# Nanobody substitutions against the UNC-112 PH domain

Target, the PH domain of Caenorhabditis elegans UNC-112: VPELADYLKYMKPKKLAAFKGFKRAFFSFRDLYLSYHQSSSDVNSAPLGHFSLKGCEVSQDVSVGQQKYHIKLLLPTAEGMIDFILKCDSEHQYARWMAACRLASR

Starting nanobody: QVQLQESGGGLVQAGGSLRLSCAGSGRFSNFEPIAWFRQAPGKEREFVSSIYIESGLKVYRDSVKGRFTIARDNAANAVYLQMNSLKPEDTAVYYCAAIDHLLDKTYWGQGTQVTVSS

The two are predicted to dock like this:
Amino acid sequence: VPELADYLKYMKPKKLAAFKGFKRAFFSFRDLYLSYHQSSSDVNSAPLGHFSLKGCEVSQDVSVGQQKYHIKLLLPTAEGMIDFILKCDSEHQYARWMAACRLASR
Amino acid sequence: QVQLQESGGGLVQAGGSLRLSCAGSGRFSNFEPIAWFRQAPGKEREFVSSIYIESGLKVYRDSVKGRFTIARDNAANAVYLQMNSLKPEDTAVYYCAAIDHLLDKTYWGQGTQVTVSS
């Protein structure tokens, strides 16, 4: 049973296109790992991603303009570090997920 | 960045066992997951099993659950697939894959043939 699970939106950089948009996925937090699936009905199948935040930078995304409820995760890839952005829908959701991410990053 | 080499394939009778190994060169730990796929003649490549090296999370295709086991080789930088109770429908070329889900990139090995006779 995950300790925290919600639908969130996320965005990660694309190699070719300047067009970026948030995608929706079912995120779960368990044992200091984050997982995400296309929907909550898919949680027993292979996740779209499953990763640790240990030692990773977790911050509020404060780029130019107001970025309400965005969490920026700086994650390693085979080609270097990238920004993985989580978008929450409310202050309550943001507070819970930011706390979980910060706990996992220690 | 990573080169993958599969080994352990061969011919085996139904009910038998084989162990496939996937050895990687380079930064194997930068990939989550490491996975096995298979492809029979005239069919599309299909997922078999995956392992997330750091967490130990393992995922199996339903049709192999209970018969196949994926694990990290303790010698490091290697993953194996133990295949028990093999059936003729398991006949395929088996491919190791290293996946970077953040970049949406998959690095493939060359494959190893598994043939299960009745």

The site spans target strand residues Y33, Y36, L48–F51, L75, P76, I82 and F84, and loop residues K12, N44–P47, S52 and T77–E79. The nanobody's CDR2 lies against target H50, while CDR3 reaches a hydrophobic patch and the charges of K12 and E79. Numbering is sequential along each chain, not by an antibody scheme.

All structures here are predicted, and all outcomes are computed from them rather than measured. Each mutant is built on and compared with the reference, the best design so far. Substitutions are in the nanobody, and their contact partners are target residues.

Mutant 1. H101→F + K105→R, both in CDR3. H101 packs against Y36, G49 and F51; K105 forms a salt bridge with E79 but sits near the like charge of K15. The pair comes out ahead in the prediction and becomes the reference. F101 adds contact with H50, R105 keeps the bridge without the close approach to K15, and nanobody L102 gains a backbone hydrogen bond to K12. A nonpolar ring plausibly suits this aromatic patch.

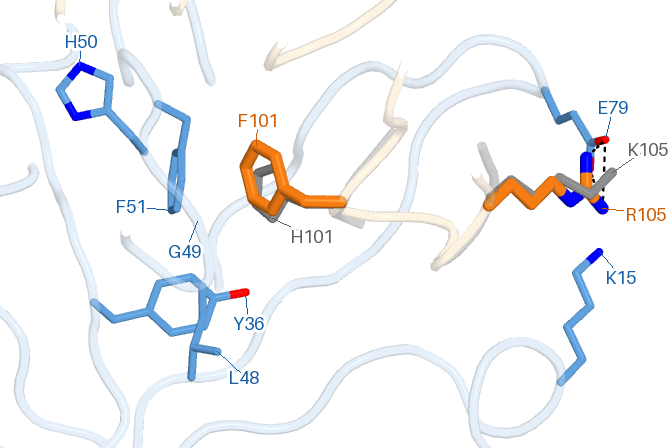
H101→F + K105→R near target Y36, F51 and E79, with old side chains gray, new ones orange and target residues blue. These views use one predicted model apiece and draw its polar contacts as dashes; the text counts only contacts that most of the models share.

Mutant 2. N30→S + F31→Y changes two CDR1 residues that have no steady target contact in the reference. The prediction is essentially unchanged, and the reference stays. S30 only grazes A78 and Y31 finds no lasting partner.

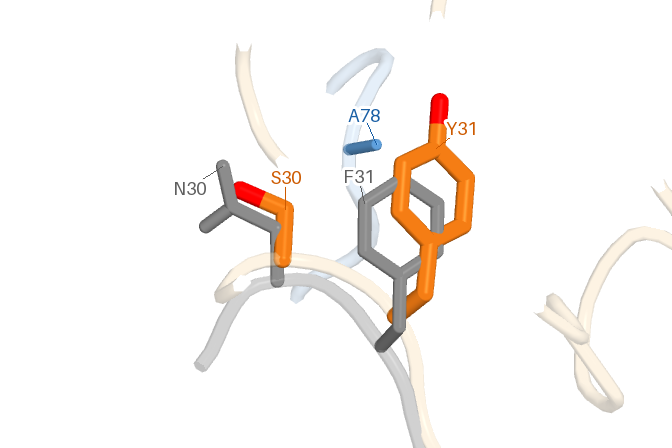
N30→S + F31→Y near target A78.

Mutant 3. Y52→R + E54→N + R105→K. In CDR2, Y52 rests on P47 and H50 while E54 brushes Y33 and S52; R105 pairs with E79. The set is predicted to be severely damaging. No reliable binding arrangement emerges. Trading the ring at 52 for a flexible cation is one possible cause.

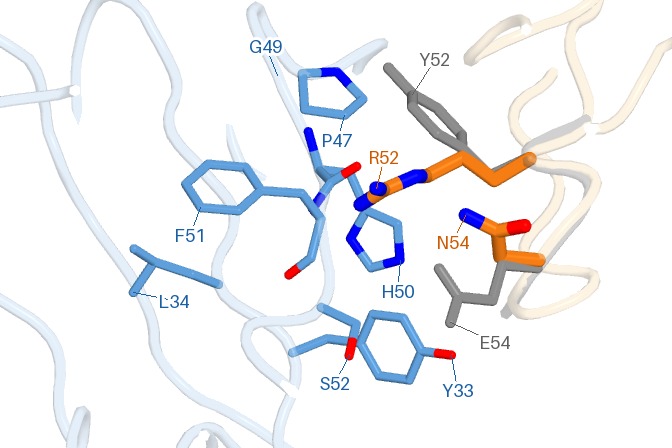
Y52→R + E54→N laid onto the reference pose, near target Y33, P47 and H50.

Mutant 4. V59→I + F101→Y. V59, in CDR2, touches A46, and F101 lies against Y36 and G49–F51. This mutant falls far behind in the prediction. I59 spreads over S45–P47, while Y101 hydrogen-bonds to the P47 backbone and leaves Y36, H50 and F51. The hydroxyl may displace the ring from its patch, though I59 could share the blame.

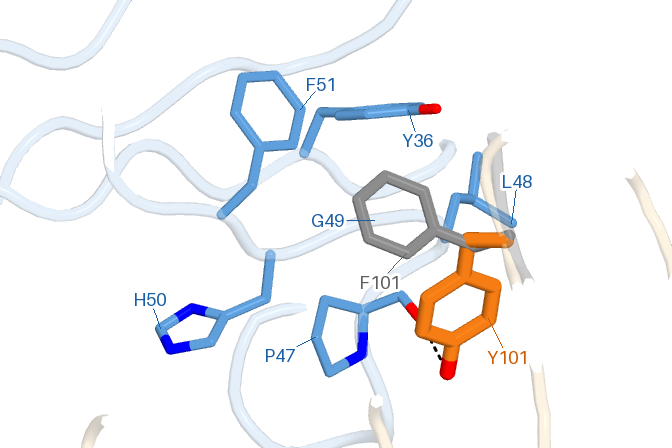
F101→Y near target Y36, P47 and F51.

Mutant 5. S55→L + D100→E. S55, in CDR2, packs on Y33 and H50 and hydrogen-bonds to the latter; D100, in CDR3, scarcely reaches A78. Together they are predicted to destabilize the complex greatly, leaving its geometry uncertain. Leucine cannot make serine's side-chain hydrogen bond and may crowd H50.

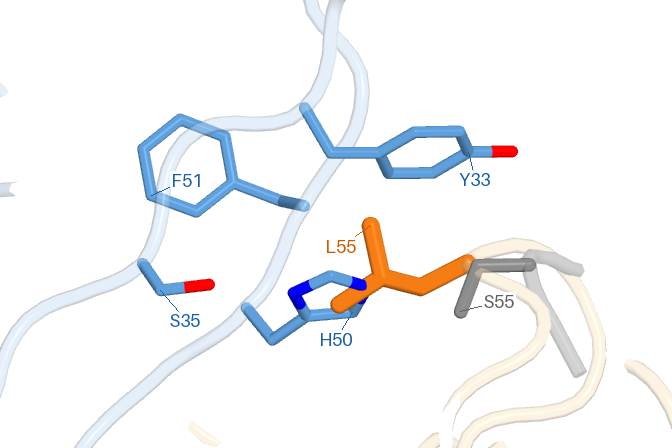
S55→L laid onto the reference pose, near target Y33 and H50.

Mutant 6. Y52→L + F101→Q + L103→N replaces the rings on P47/H50 and Y36/F51, along with a CDR3 leucine touching L16, T77 and E79. The mutant comes out far behind in the prediction. It has no dependable placement, perhaps because so much nonpolar packing is removed at once.

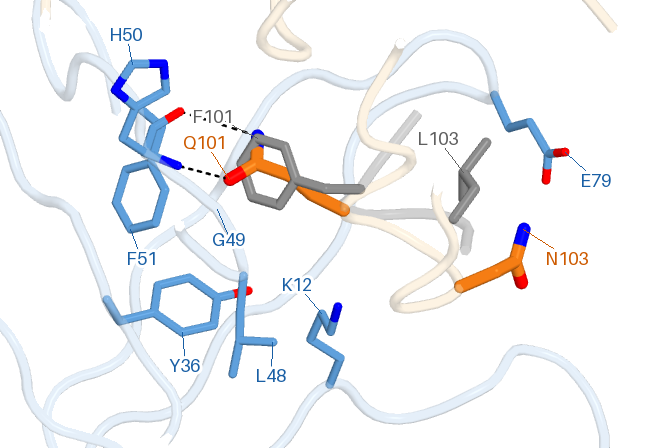
F101→Q + L103→N near target Y36, F51 and E79.

Mutant 7. Y52→N + S55→H + F101→Y alters three residues that all contact H50. Heavy damage is predicted. The nanobody cannot be placed with confidence, so the effects of a lost ring at 52, added bulk at 55 and a hydroxyl at 101 remain unresolved.

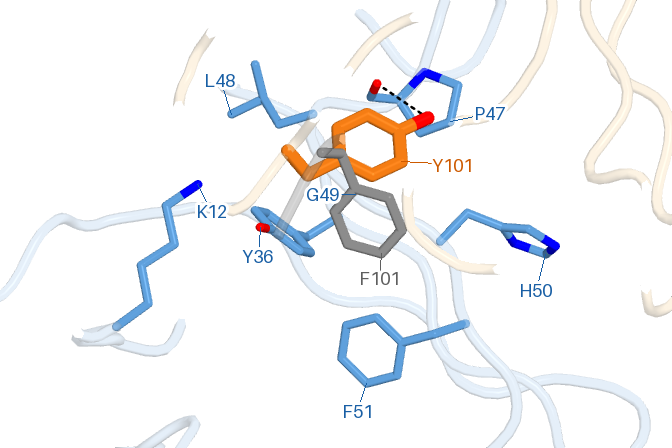
F101→Y near target Y36, H50 and F51.

Mutant 8. Y52→F + R105→K. Y52 packs against P47 and H50, and R105 bridges to E79. Both substitutions are predicted to be tolerated, with no real gain, so the reference stands. F52 and K105 keep those contacts. The hydroxyl at 52 seems dispensable and either cation serves at 105, which points to F101 as the likelier source of mutant 1's gain.

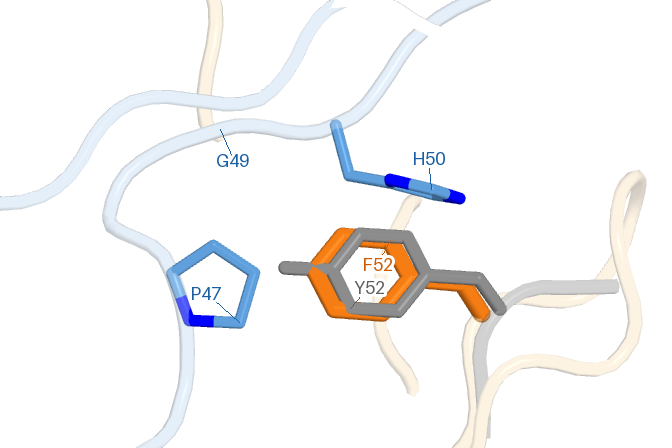
Y52→F near target P47, G49 and H50.

Mutant 9. Y52→L + R105→I puts aliphatic side chains in place of the ring on P47/H50 and the partner of E79. The pair is predicted to destabilize the complex severely. No trustworthy pose results. Unlike mutant 8, this one keeps neither ring nor charge, and either loss could be responsible.

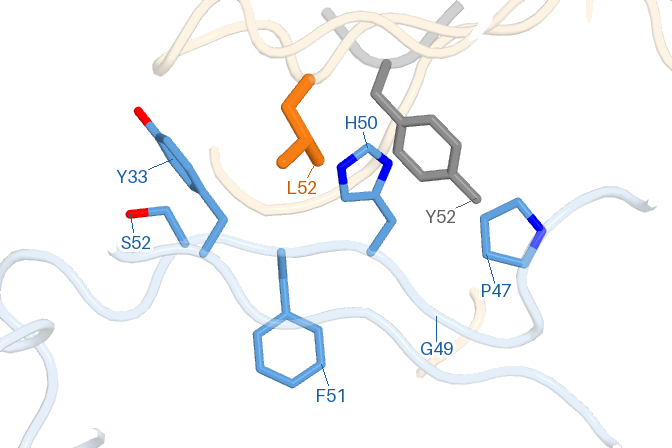
Y52→L near target P47 and H50.

Mutant 10. L57→F + D100→P + D104→M. L57, in CDR2, leans on H50; in CDR3, D100 grazes A78 and D104 forms a salt bridge with K12. The prediction puts this mutant far behind, without a convincing binding mode. Methionine cannot pair with the lysine's charge, and proline may distort CDR3.

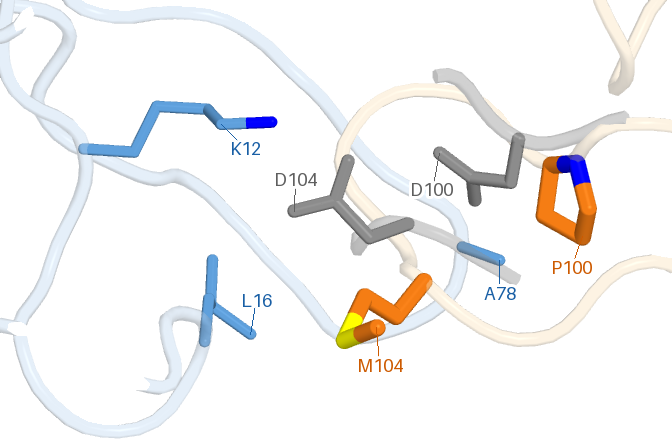
D100→P + D104→M laid onto the reference pose, near target K12 and A78.

Mutant 11. N30→S + F31→Y + V59→S. The two CDR1 residues lack steady partners, and V59 touches A46. The combination is predicted to be advantageous and becomes the reference. S59 still touches A46, Y31 settles on A78, and nanobody Y52 and L57 gain contact with G49 and P47, respectively. Since the CDR1 pair alone was neutral in mutant 2, V59→S makes the difference here, perhaps because a smaller side chain lets CDR2 sit closer.

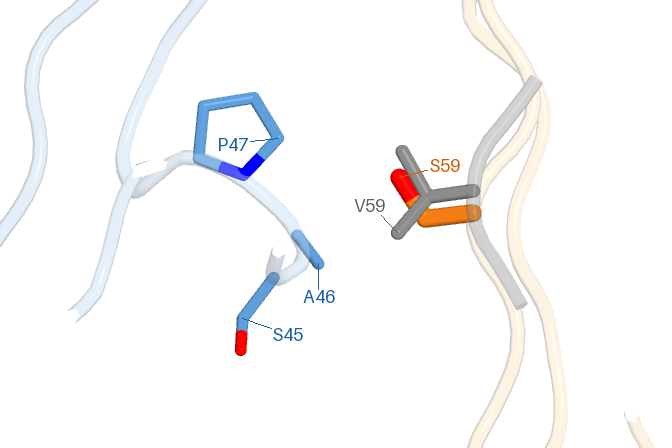
V59→S near target S45, A46 and P47.

Mutant 12. R27→Q + D100→N. R27, in CDR1, has no steady contact, and D100 only brushes T77 and A78. The pair comes out ahead in the prediction and is carried forward as the reference. N100 hydrogen-bonds to T77 and E79, and nanobody Y31 and Y107 also engage E79, while Q27 merely grazes A78. Replacing an acid near E79 with a neutral hydrogen-bond donor is the likely benefit, though it is not tested alone.

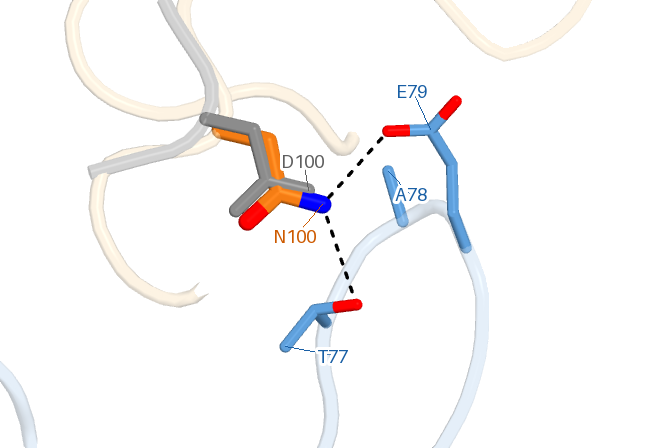
D100→N near target T77, A78 and E79.

Mutant 13. L57→F + L103→F enlarges two leucines, the first on P47 and H50, the second on E79 and I82. This is predicted to be strongly damaging. Both rings keep those partners, but nanobody S55 loses its packing on H50, L102 its backbone bond to K12, and Y107 its packing on E79. The extra bulk may push neighbors out of place.

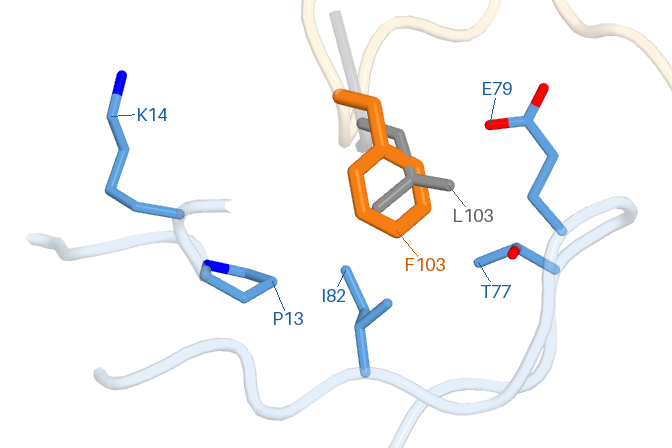
L103→F near target T77, E79 and I82.

Mutant 14. S30→D + N100→D + F101→V. S30 touches A78, N100 bonds to T77 and E79, and F101 covers Y36 and G49–F51. The mutant comes out behind in the prediction. D30 has no steady contact, D100 bonds to the A78 backbone instead, and V101 retains only its backbone bond to K12. Valine seems too short for the patch, and the added acids may suit E79 poorly.

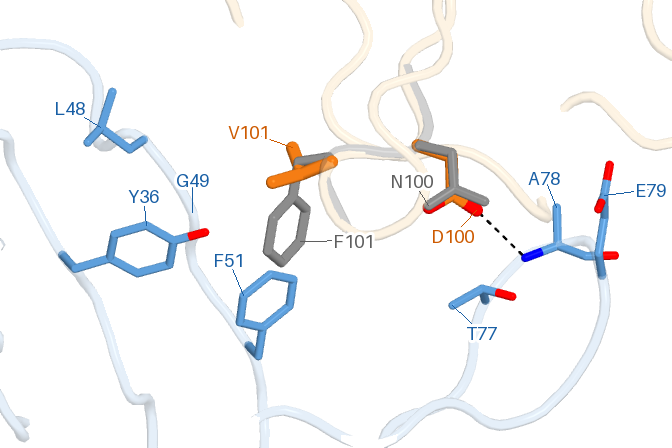
N100→D + F101→V near target Y36, F51, T77 and E79.

Mutant 15. S30→Y + Y52→T + E54→T. S30 rests on A78, Y52 spans P47, G49 and H50, and E54 lightly touches Y33 and S52. A large destabilization is predicted, and the pose becomes unreliable. Every mutant lacking a ring at 52 has fared this way, though each carries other substitutions too.

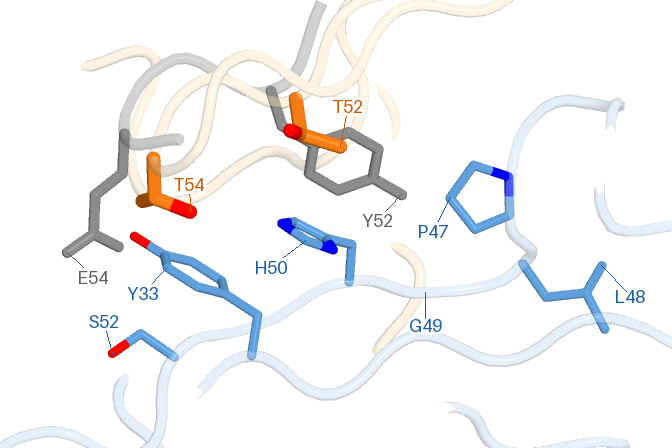
Y52→T + E54→T near target Y33, P47 and H50.

Mutant 16. Y31→E + S59→V + R105→K. Y31 packs on A78 and E79, S59 touches A46, and R105 pairs with E79. In the prediction, the mutant trails by a wide margin. K105 keeps the bridge, but E31 has no steady contact and may be repelled by E79. V59 adds contact with S45 while nanobody Y52 loses G49, consistent with valine holding CDR2 farther off.

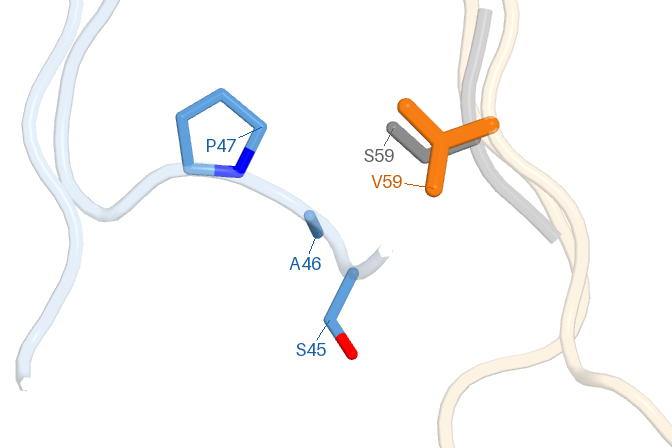
S59→V near target S45, A46 and P47.

Mutant 17. F101→Y + L103→Y. F101 lies on Y36 and G49–F51, and L103 on E79 and I82. The pair is predicted to be damaging. The tyrosines hydrogen-bond to the backbones of H50 and M81, respectively, but Y101 leaves Y36 and nanobody L102 loses its bond to K12. As in mutant 4, new hydrogen bonds apparently fail to repay disturbed packing.

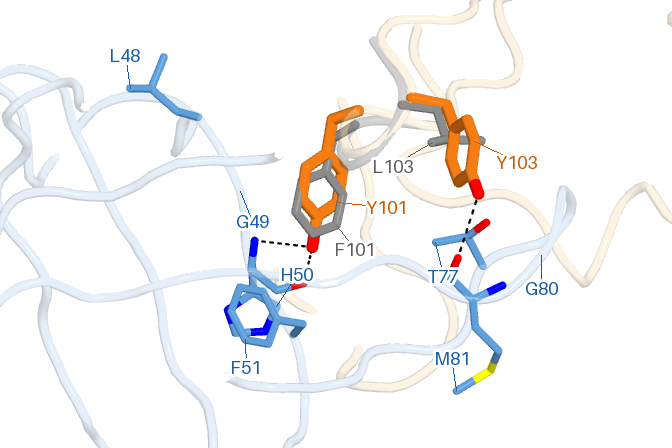
F101→Y + L103→Y near target H50, F51 and M81.

The best design is mutant 12, which comes out far ahead of the start in the prediction, with a confidently modelled interface. It carries R27→Q + N30→S + F31→Y + V59→S + D100→N + H101→F + K105→R.

Final nanobody: QVQLQESGGGLVQAGGSLRLSCAGSGQFSSYEPIAWFRQAPGKEREFVSSIYIESGLKSYRDSVKGRFTIARDNAANAVYLQMNSLKPEDTAVYYCAAINFLLDRTYWGQGTQVTVSS

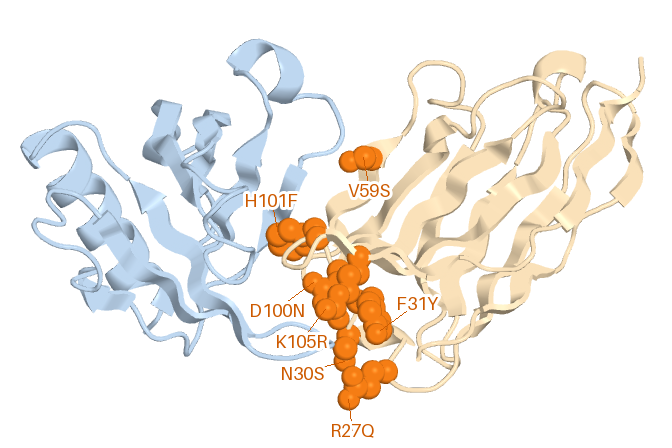
The final complex, with the target pale blue, the nanobody pale orange and side chains that differ from the start as orange spheres.

In CDR3, the predictions favor phenylalanine at 101 against target Y36 and F51, a neutral donor at 100 for T77 and E79, and leucine at 103. Nanobody L102, never varied, covers target L75, I82 and F84. The favored charges complement the target: D104 faces K12, and arginine or lysine at 105 faces E79.

In CDR2, they favor tyrosine or phenylalanine at 52 over target P47 and H50, with serine at 55, leucine at 57 and serine at 59. In CDR1, S30 and Y31 add contacts at the edge of the site, around target A78.

The predictions disfavor losing the ring at 52, tyrosine or smaller residues at 101, extra bulk at 55, 57, 59 or 103, added acids near target E79, and removal of either salt bridge. These warnings come from combined substitutions, so the share of any one position is uncertain.